# Mutating a nanobody against a Cytophagales antitoxin-like protein

The target is the antitoxin Xre/MbcA/ParS-like toxin-binding domain-containing protein from Cytophagales.

Target sequence, possibly a single domain of the protein: MKTNQQLAPQLTGLRAKRPVQIKPNGLDARLNQLAQQLGVTLKELAPLLQLSESTLHRLRRQNALSGPTAERVELLQQAIQHGLRVYAGNEQALRDWLRYPLGELDGRTPLQTLTTIAGFTQVNDVLGRIEHGIFY

Starting nanobody, numbered sequentially rather than by an antibody scheme: EVQLVESGGGVVQPGGSLRLSCAASGSTLSILASAWYRQAPGKQRELVALIFKDGTTYSADSVKGRFTISRVNAKDTVYLQMNSLRPEDTALYYCYMQIPEDDILDSYWGQGTLVTVSS

Folding the sequences together gives this model.
């Protein structure tokens, strides 16, 4: 009687035959929502968080962020929520605005500006002026 | 140089109607969004209604069903039809527009038109 050599392919095939169900984690769902709201791919989201694509992919699988990256995610999320308040929840209007060069940003777009801590402040200040109807 | 000219404010009894208008001066009018804001005495300015480039609209919950924002693209004019007016609608109403000029988007505000609702 031949023994177990054919059993090894069947055992390893269990992973291939039954897909691992990966439930959305808090980080993965949060990052996908940010990307969708910004109108960017996850590849394009990585530089907004000052990460390489490979680092972002690894962090998603680990469901974990470093302190500095967690801060940037929070700031970006806060800026998006601020913009959605200004645009009454219209995500496409926010995406359009994010891509317009603004005089208040010296010809940079809000999306280009959201790459630095100072940039988050600048974009939120613009949104705040719109939100509260402040002239100047 | 774009200027917004508002008109249509006035005094009206509760239950009455008014129509505000806001005309943008200029030859190139690719308006990204237009809105009406209002500011009552002692309160912060608040959004009343928005109309987006694609024509979709939003109205604040406090005025939904009573106020309607609309736009005439050929005249670059935005309207606010205000029906079933209440004393709490008394405020200075401001027109707002986002208009690109030479591919740079800027925000423009009118000087405001006063609406008073009183018996």
């Amino acid at each position: 009687m031949k023994t177990n050599q054919q059993l090894a392919p069947q055992l390893t095939g269990l992973r291939a035959k039954r897909p691992v169900q990966i439930k959305p984690n808090g980080l993965d769902a949060r990052l996908n929502q940010l990307a969708q709201q910004l109108g960017v791919t996850l590849k394009e989201l990585a530089p907004l968080l000052q990460l390489s694509e490979s680092t972002l992919h690894r962090l998603r699988r680990q469901n974990a962020l470093s302190g500095p990256t967690a801060e940037r995610v929070e700031l970006l999320q806060q800026a998006i929520q601020h913009g959605l308040r200004v645009y009454a929840g219209n995500e496409q209007a926010l995406r359009d605005w994010l891509r317009y060069p603004l005089g208040e940003l010296d010809g940079r777009t809000p999306l280009q500006t959201l790459t630095t801590i100072a940039g988050f402040t600048q974009v939120n200040d613009v949104l705040g002026r719109i939100e509260h109807g402040i002239f100047y | 140089e774009v200027q917004l000219v508002e008109s249509g404010g006035g005094v009206v009894q509760p239950g009455g109607s008014l129509r505000l208008s806001c005309a943008a001066s200029g030859s190139t009018l690719s308006i990204l969004a237009s809105a009406w804001y209002r500011q009552a005495p002692g309160k912060q300015r608040e959004l009343v209604a928005l109309i987006f480039k694609d024509g979709t609209t939003y109205s604040a919950d406090s005025v939904k069903g009573r106020f309607t924002i609309s736009r005439v693209n050929a005249k670059d004019t935005v309207y606010l039809q205000m029906n079933s007016l209440r004393p709490e609608d008394t405020a200075l109403y401001y027109c707002y527009m986002q208009i690109p000029e030479d591919d740079i988007l800027d925000s423009y505000w009118g000087q405001g038109t006063l609406v008073t609702v009183s018996s």

Every structure described here is computed, and every effect on binding is a prediction drawn from those structures, not a measurement.

1. The binder's Q98, in CDR3, lies against the target's Y87 and forms a hydrogen bond with it. What is the predicted effect of Q98M on binding? Negative, and strongly so. The variant cannot be placed on the target with confidence, so there are no new contacts to describe. Methionine is about as long as glutamine but lacks its amide, which suggests that the hydrogen bond matters and that filling the space is not enough. The starting design remains the running best.

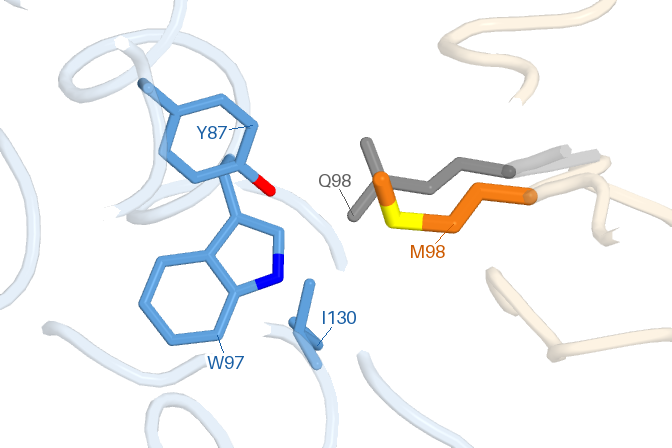
Q98M is shown near target Y87, W97 and I130, with the old side chain in gray, the new one in orange and the target's residues in blue. Here and below, any dashes link polar atoms that lie close in one sampled model; the discussion ignores those that don't recur across predictions.

2. Farther along CDR3, the binder's L105 rests on target Y100 and L102, while its backbone hydrogen-bonds to that of target P101. What should we expect L105K to do? It is expected to diminish binding greatly. No reliable model of the complex emerges, and leucine stays. A likely reason is that lysine brings a charge to a largely nonpolar patch, where it would have to shed water with little in return.

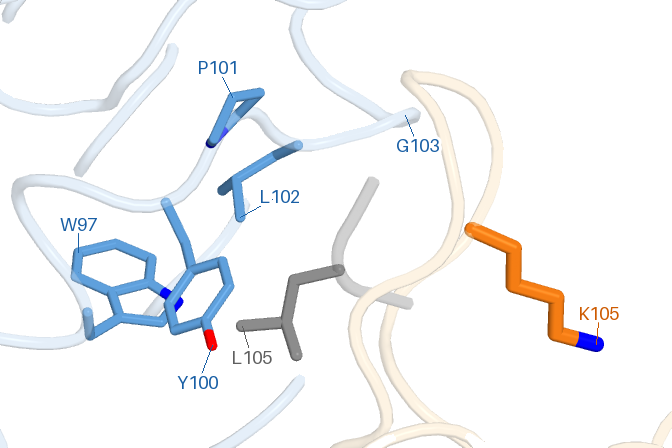
L105K is shown with the variant laid onto the earlier design's pose, beside target W97, Y100, P101, L102 and G103.

3. This round pairs Q98F with P100I, both in CDR3. The binder's Q98 touches and hydrogen-bonds to target Y87, and its P100 sits against target Y100. If we need a binder at least as good as the running best, does this variant clear the bar? No, it is predicted to fall far short. Its position on the target is uncertain, and neither mutation is kept. Losing the glutamine's amide could be enough to explain this, as in round 1, but the two changes cannot be separated here.

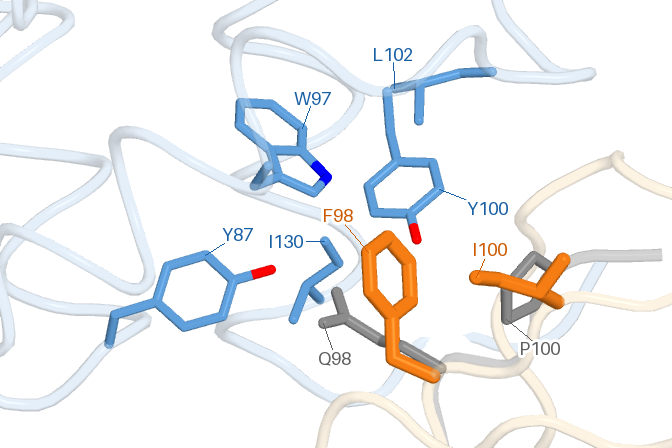
Q98F and P100I are shown with the variant laid onto the earlier design's pose, among target Y87, W97, Y100, L102 and I130.

4. Now the binder's P100, the proline against target Y100, changes alone. Which way does P100V move predicted binding? The effect is positive. Valine keeps the contact with target Y100, and the gains appear elsewhere: binder L105 adds a backbone-to-backbone hydrogen bond with target G103, and the binder's framework residue W109 meets target I130. Proline restricts the backbone, so valine may let CDR3 settle more closely while still offering a small nonpolar side chain. The P100V design becomes the running best.

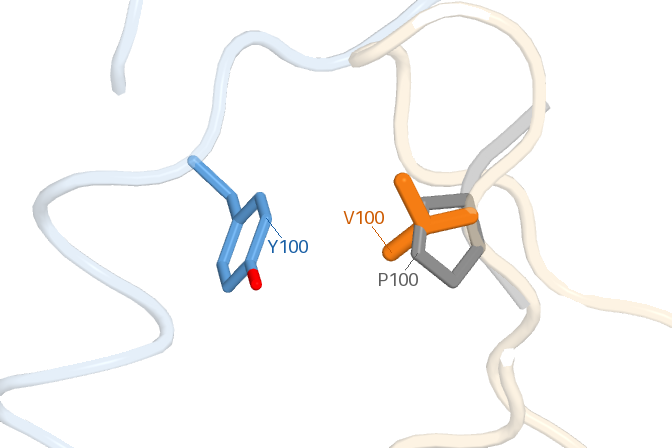
P100V in the binder is shown beside target Y100.

5. The binder's Y58, in CDR2, lies on target A88, and its D103, in CDR3, only grazes target P101. What is the expected effect of Y58F together with D103E? Essentially no change in binding is expected. Phenylalanine still covers target A88, and glutamate is just as marginal at target P101. It seems that the tyrosine's hydroxyl is dispensable and the length of the acidic side chain matters little, though offsetting effects are possible. Neither mutation is carried forward.

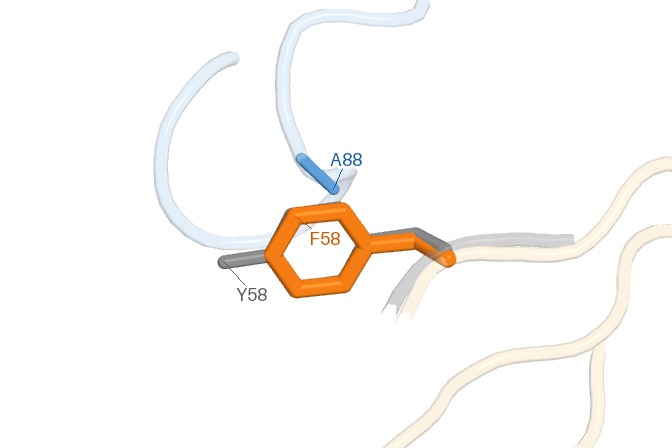
Y58F is shown next to target A88.

6. The ring of the binder's F52, in CDR2, spans target Y87, N90 and A93. Does an F52S variant at least equal the running best? No, its predicted binding falls short. Serine forms a hydrogen bond with target N90 but gives up the ring's packing. One polar contact, for which water can compete, probably cannot make up for that broad surface. Phenylalanine stays.

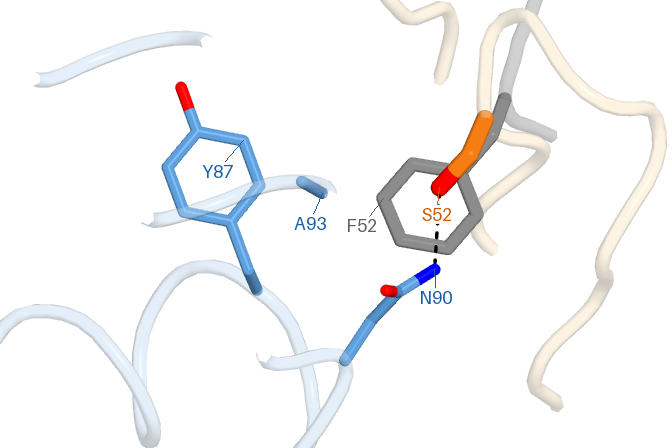
F52S is shown with target Y87, N90 and A93.

7. We return to the binder's Q98, the hydrogen-bonding and packing partner of target Y87. How does Q98F alone affect modelled binding, now that the binder carries V100? Negatively, and by a wide margin. The prediction yields no trustworthy arrangement of the two proteins, and the mutation is dropped. Phenylalanine cannot supply the amide's hydrogen bond and may also crowd the site. Because it does this much damage alone, round 3 tells us little about P100I.

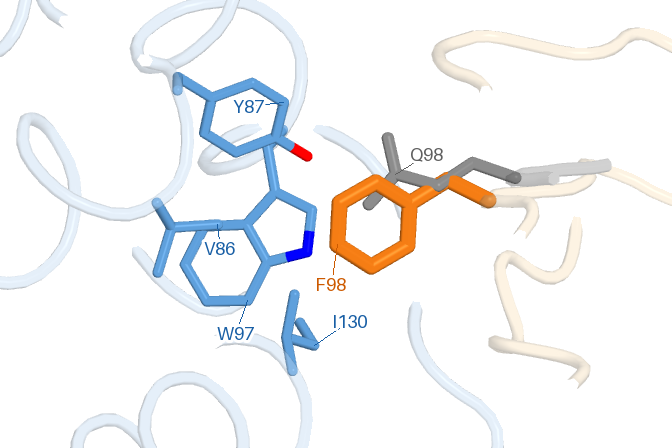
Q98F is shown among target V86, Y87, W97 and I130.

8. Next come F52L and Q98I, which put aliphatic side chains in place of the binder's ring on target Y87, N90 and A93 and its amide at target Y87. What is the short answer for this pair? It is expected to weaken binding severely. The complex is too uncertain for contacts to be read, and both mutations are discarded. Neither is tested alone, but the result fits the idea that binder position 98 needs its hydrogen bond, whatever the shape of the nonpolar substitute.

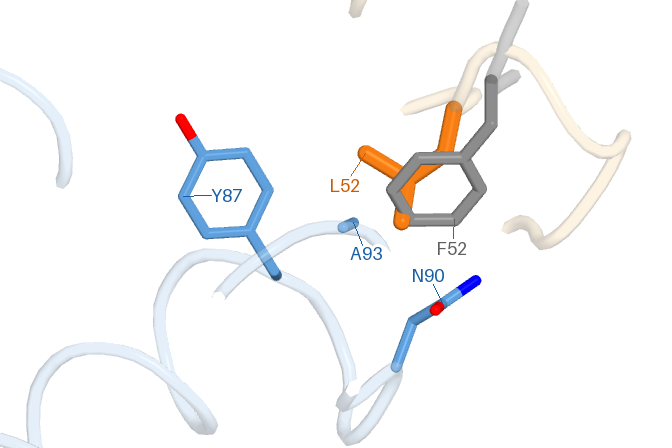
F52L is shown beside target Y87, N90 and A93.

9. Consider Y58Q with D103G, which replace the binder's ring on target A88 and the aspartate that brushes target P101. Does this variant hold its own against the running best? No, it is predicted to bind far less well. Binder Q58 still touches target A88 and hydrogen-bonds to its backbone, and binder G103 makes a backbone-to-backbone hydrogen bond with target E104. The whole nanobody shifts, however. Its S30 hydrogen-bonds to target Y100 and its K53 leans on that residue, while its D54 comes close to the like charge of target D96. Binder V100 and L105 lose their packing on target Y100, and binder Y96 leaves target I130. The lost packing and the charge repulsion plausibly outweigh the new hydrogen bonds. We cannot tell which mutation drives the shift, and neither is kept.

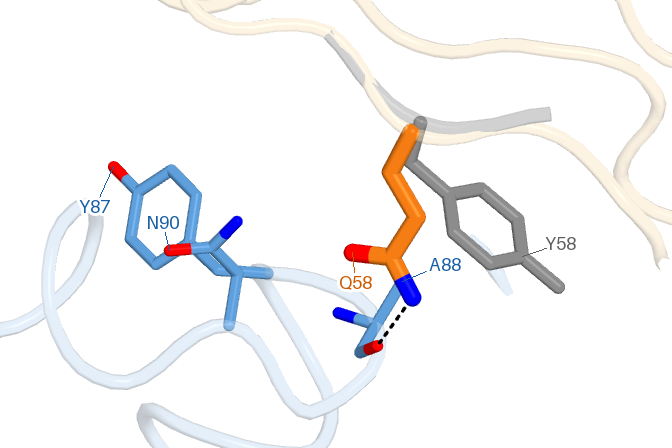
Y58Q is shown with the old binder laid onto the new pose, near target Y87, A88 and N90.

10. The binder's L32, in CDR1, touches target Y100, while its T56, in CDR2, has no consistent contact with the target. What is the predicted effect of L32F plus T56S? Positive. Binder F32 keeps target Y100 and also reaches target Y87, D96 and W97, whereas binder S56 only skims target N90. The larger ring plausibly fills an aromatic-lined space that leucine leaves partly empty, although no variant isolates its contribution. Both mutations join P100V in the running best.

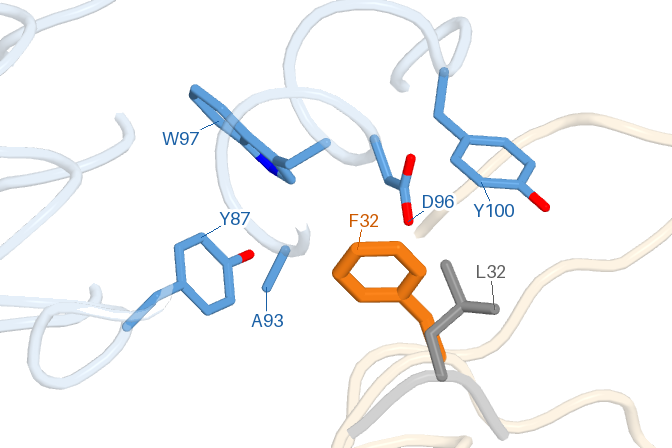
L32F is shown among target Y87, A93, D96, W97 and Y100.

11. In the running best, binder L105 nestles against target Y100 and L102, and its backbone pairs with those of target P101 and G103. What do we expect of L105Y? It is expected to diminish binding sharply. No convincing bound position is found, and leucine is retained. Tyrosine is uncharged, so the trouble may be its bulky, rigid ring or its polar hydroxyl, in a place where the two backbones run close together.

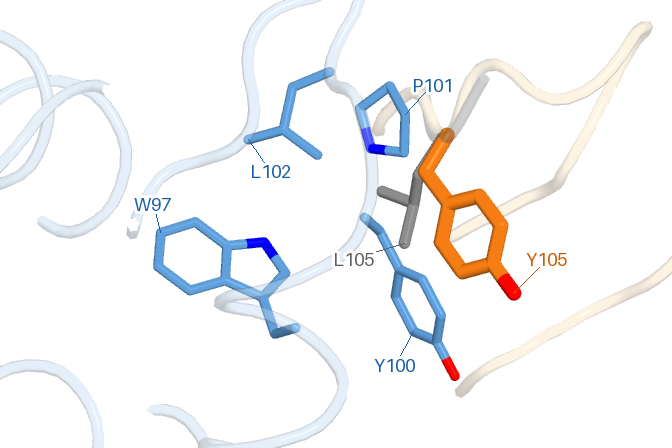
L105Y is shown with target W97, Y100, P101 and L102.

12. Take the same binder leucine, with its side chain on target Y100 and L102, and make the mutation L105E. Does that clear the bar set by the running best? No, the prediction puts it far below. Glutamate keeps the backbone hydrogen bonds to target P101 and G103, still touches target L102 and adds a hydrogen bond to target W97, but it no longer lies against target Y100. As with lysine, the likely cost is a charge in nonpolar surroundings, which the extra hydrogen bond does not repay. The running best is unchanged.

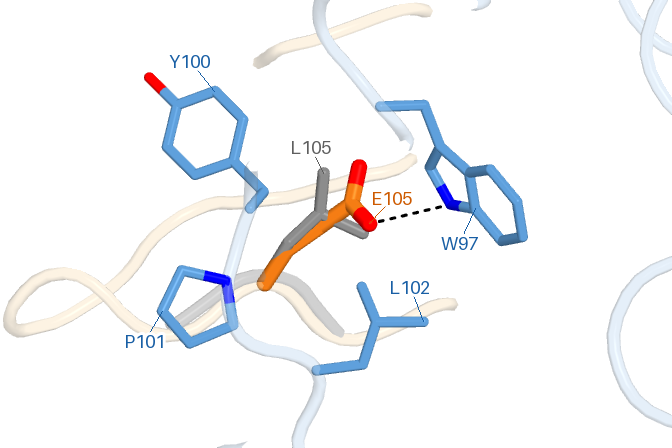
L105E is shown beside target W97, Y100, P101 and L102.

13. In CDR3, the binder's Y96 leans on target I130, and its D106 makes only glancing contact with target G103 and E104. How would you sum up the computed effect of Y96Q with D106S on binding? Roughly neutral. Binder Q96 hydrogen-bonds to the backbone of target I130, and binder S106 has no lasting contact. Elsewhere, binder F32 reaches target A93, binder R45 hydrogen-bonds to the backbone of target H132, and binder I104 meets target L102. These gains may about balance the loss of the tyrosine's packing. The pair is not carried forward.

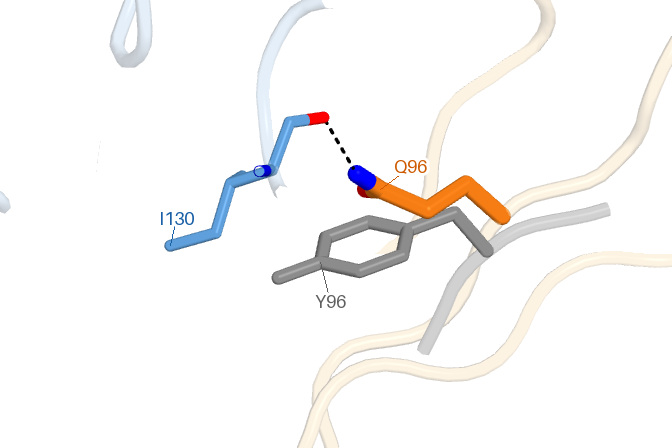
Y96Q is shown next to target I130.

14. Back in CDR2, the binder's F52 still covers target Y87, N90 and A93. What is F52P expected to do to binding? It is expected to reduce it. Proline holds on to target A93 alone, and binder F32 also loses its contact with target Y87. As with serine, a small side chain seems unable to cover this surface, and the ring at binder position 52 may also help to seat F32. The mutation is set aside.

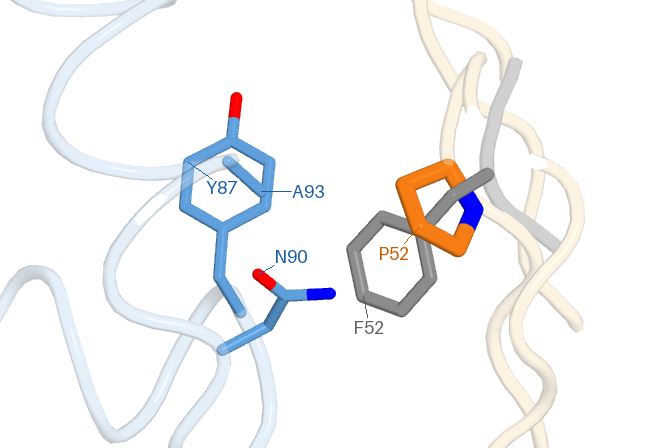
F52P is shown near target Y87, N90 and A93.

15. The mutation L105M replaces the binder leucine that rests on target Y100 and L102 and pairs its backbone with target P101 and G103. Is this variant at least as good as the running best? Yes, it is predicted to be about its equal. Methionine preserves all those contacts and also touches target W97, while binder F32 picks up target A93. A flexible, nonpolar side chain close to leucine in size apparently suits this site, though the added contacts bring no clear predicted gain. The running best keeps its leucine.

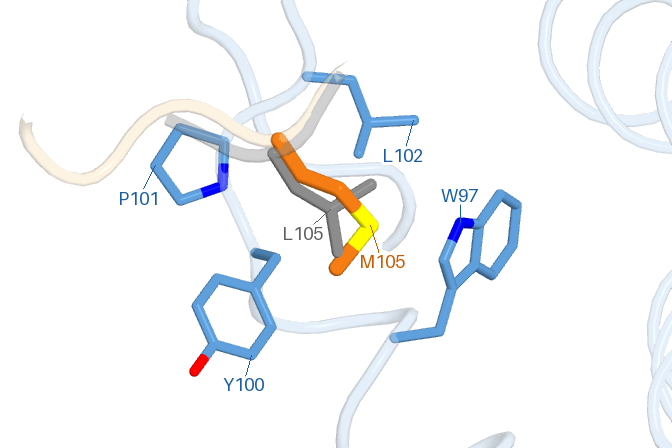
L105M is shown among target W97, Y100, P101 and L102.

The best design overall is the one from round 10, which carries L32F, T56S and P100V. It is predicted to bind far better than the starting nanobody, and its interface is modelled with confidence.

Final sequence: EVQLVESGGGVVQPGGSLRLSCAASGSTLSIFASAWYRQAPGKQRELVALIFKDGSTYSADSVKGRFTISRVNAKDTVYLQMNSLRPEDTALYYCYMQIVEDDILDSYWGQGTLVTVSS

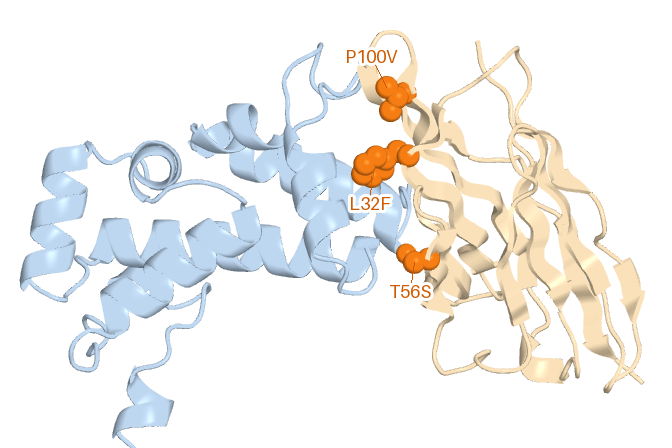
The whole final complex is shown with the target in pale blue, the binder in pale orange and the side chains changed by L32F, T56S and P100V as orange spheres.

So what does this target want from a binder? The predictions favor broad packing on the target surface formed by Y87, A93, D96, W97 and Y100, together with backbone pairing along the target loop at P101 and G103. Within the binder's CDR3, they favor glutamine at 98, hydrogen-bonded to target Y87, and a medium-sized nonpolar side chain at 105, either leucine or methionine. At binder position 100 they prefer valine to proline, perhaps because it lets the loop lie closer.

In the other binder loops, the predictions favor phenylalanine at 52 and also at 32, where it is tested only alongside T56S. Either tyrosine or phenylalanine at binder position 58 appears to serve against target A88. Binder Y96 and W109 cover target I130, although glutamine at 96 is tolerated when paired with D106S.

The changes to avoid in the binder, by these predictions, are nonpolar replacements at 98, a charge of either sign or a tyrosine at 105, small side chains at 52, and the combination of Y58Q with D103G. A new hydrogen bond is not enough reason to keep a mutation: in rounds 6, 9 and 12 the binder gains hydrogen bonding, loses packing and is predicted to bind less well.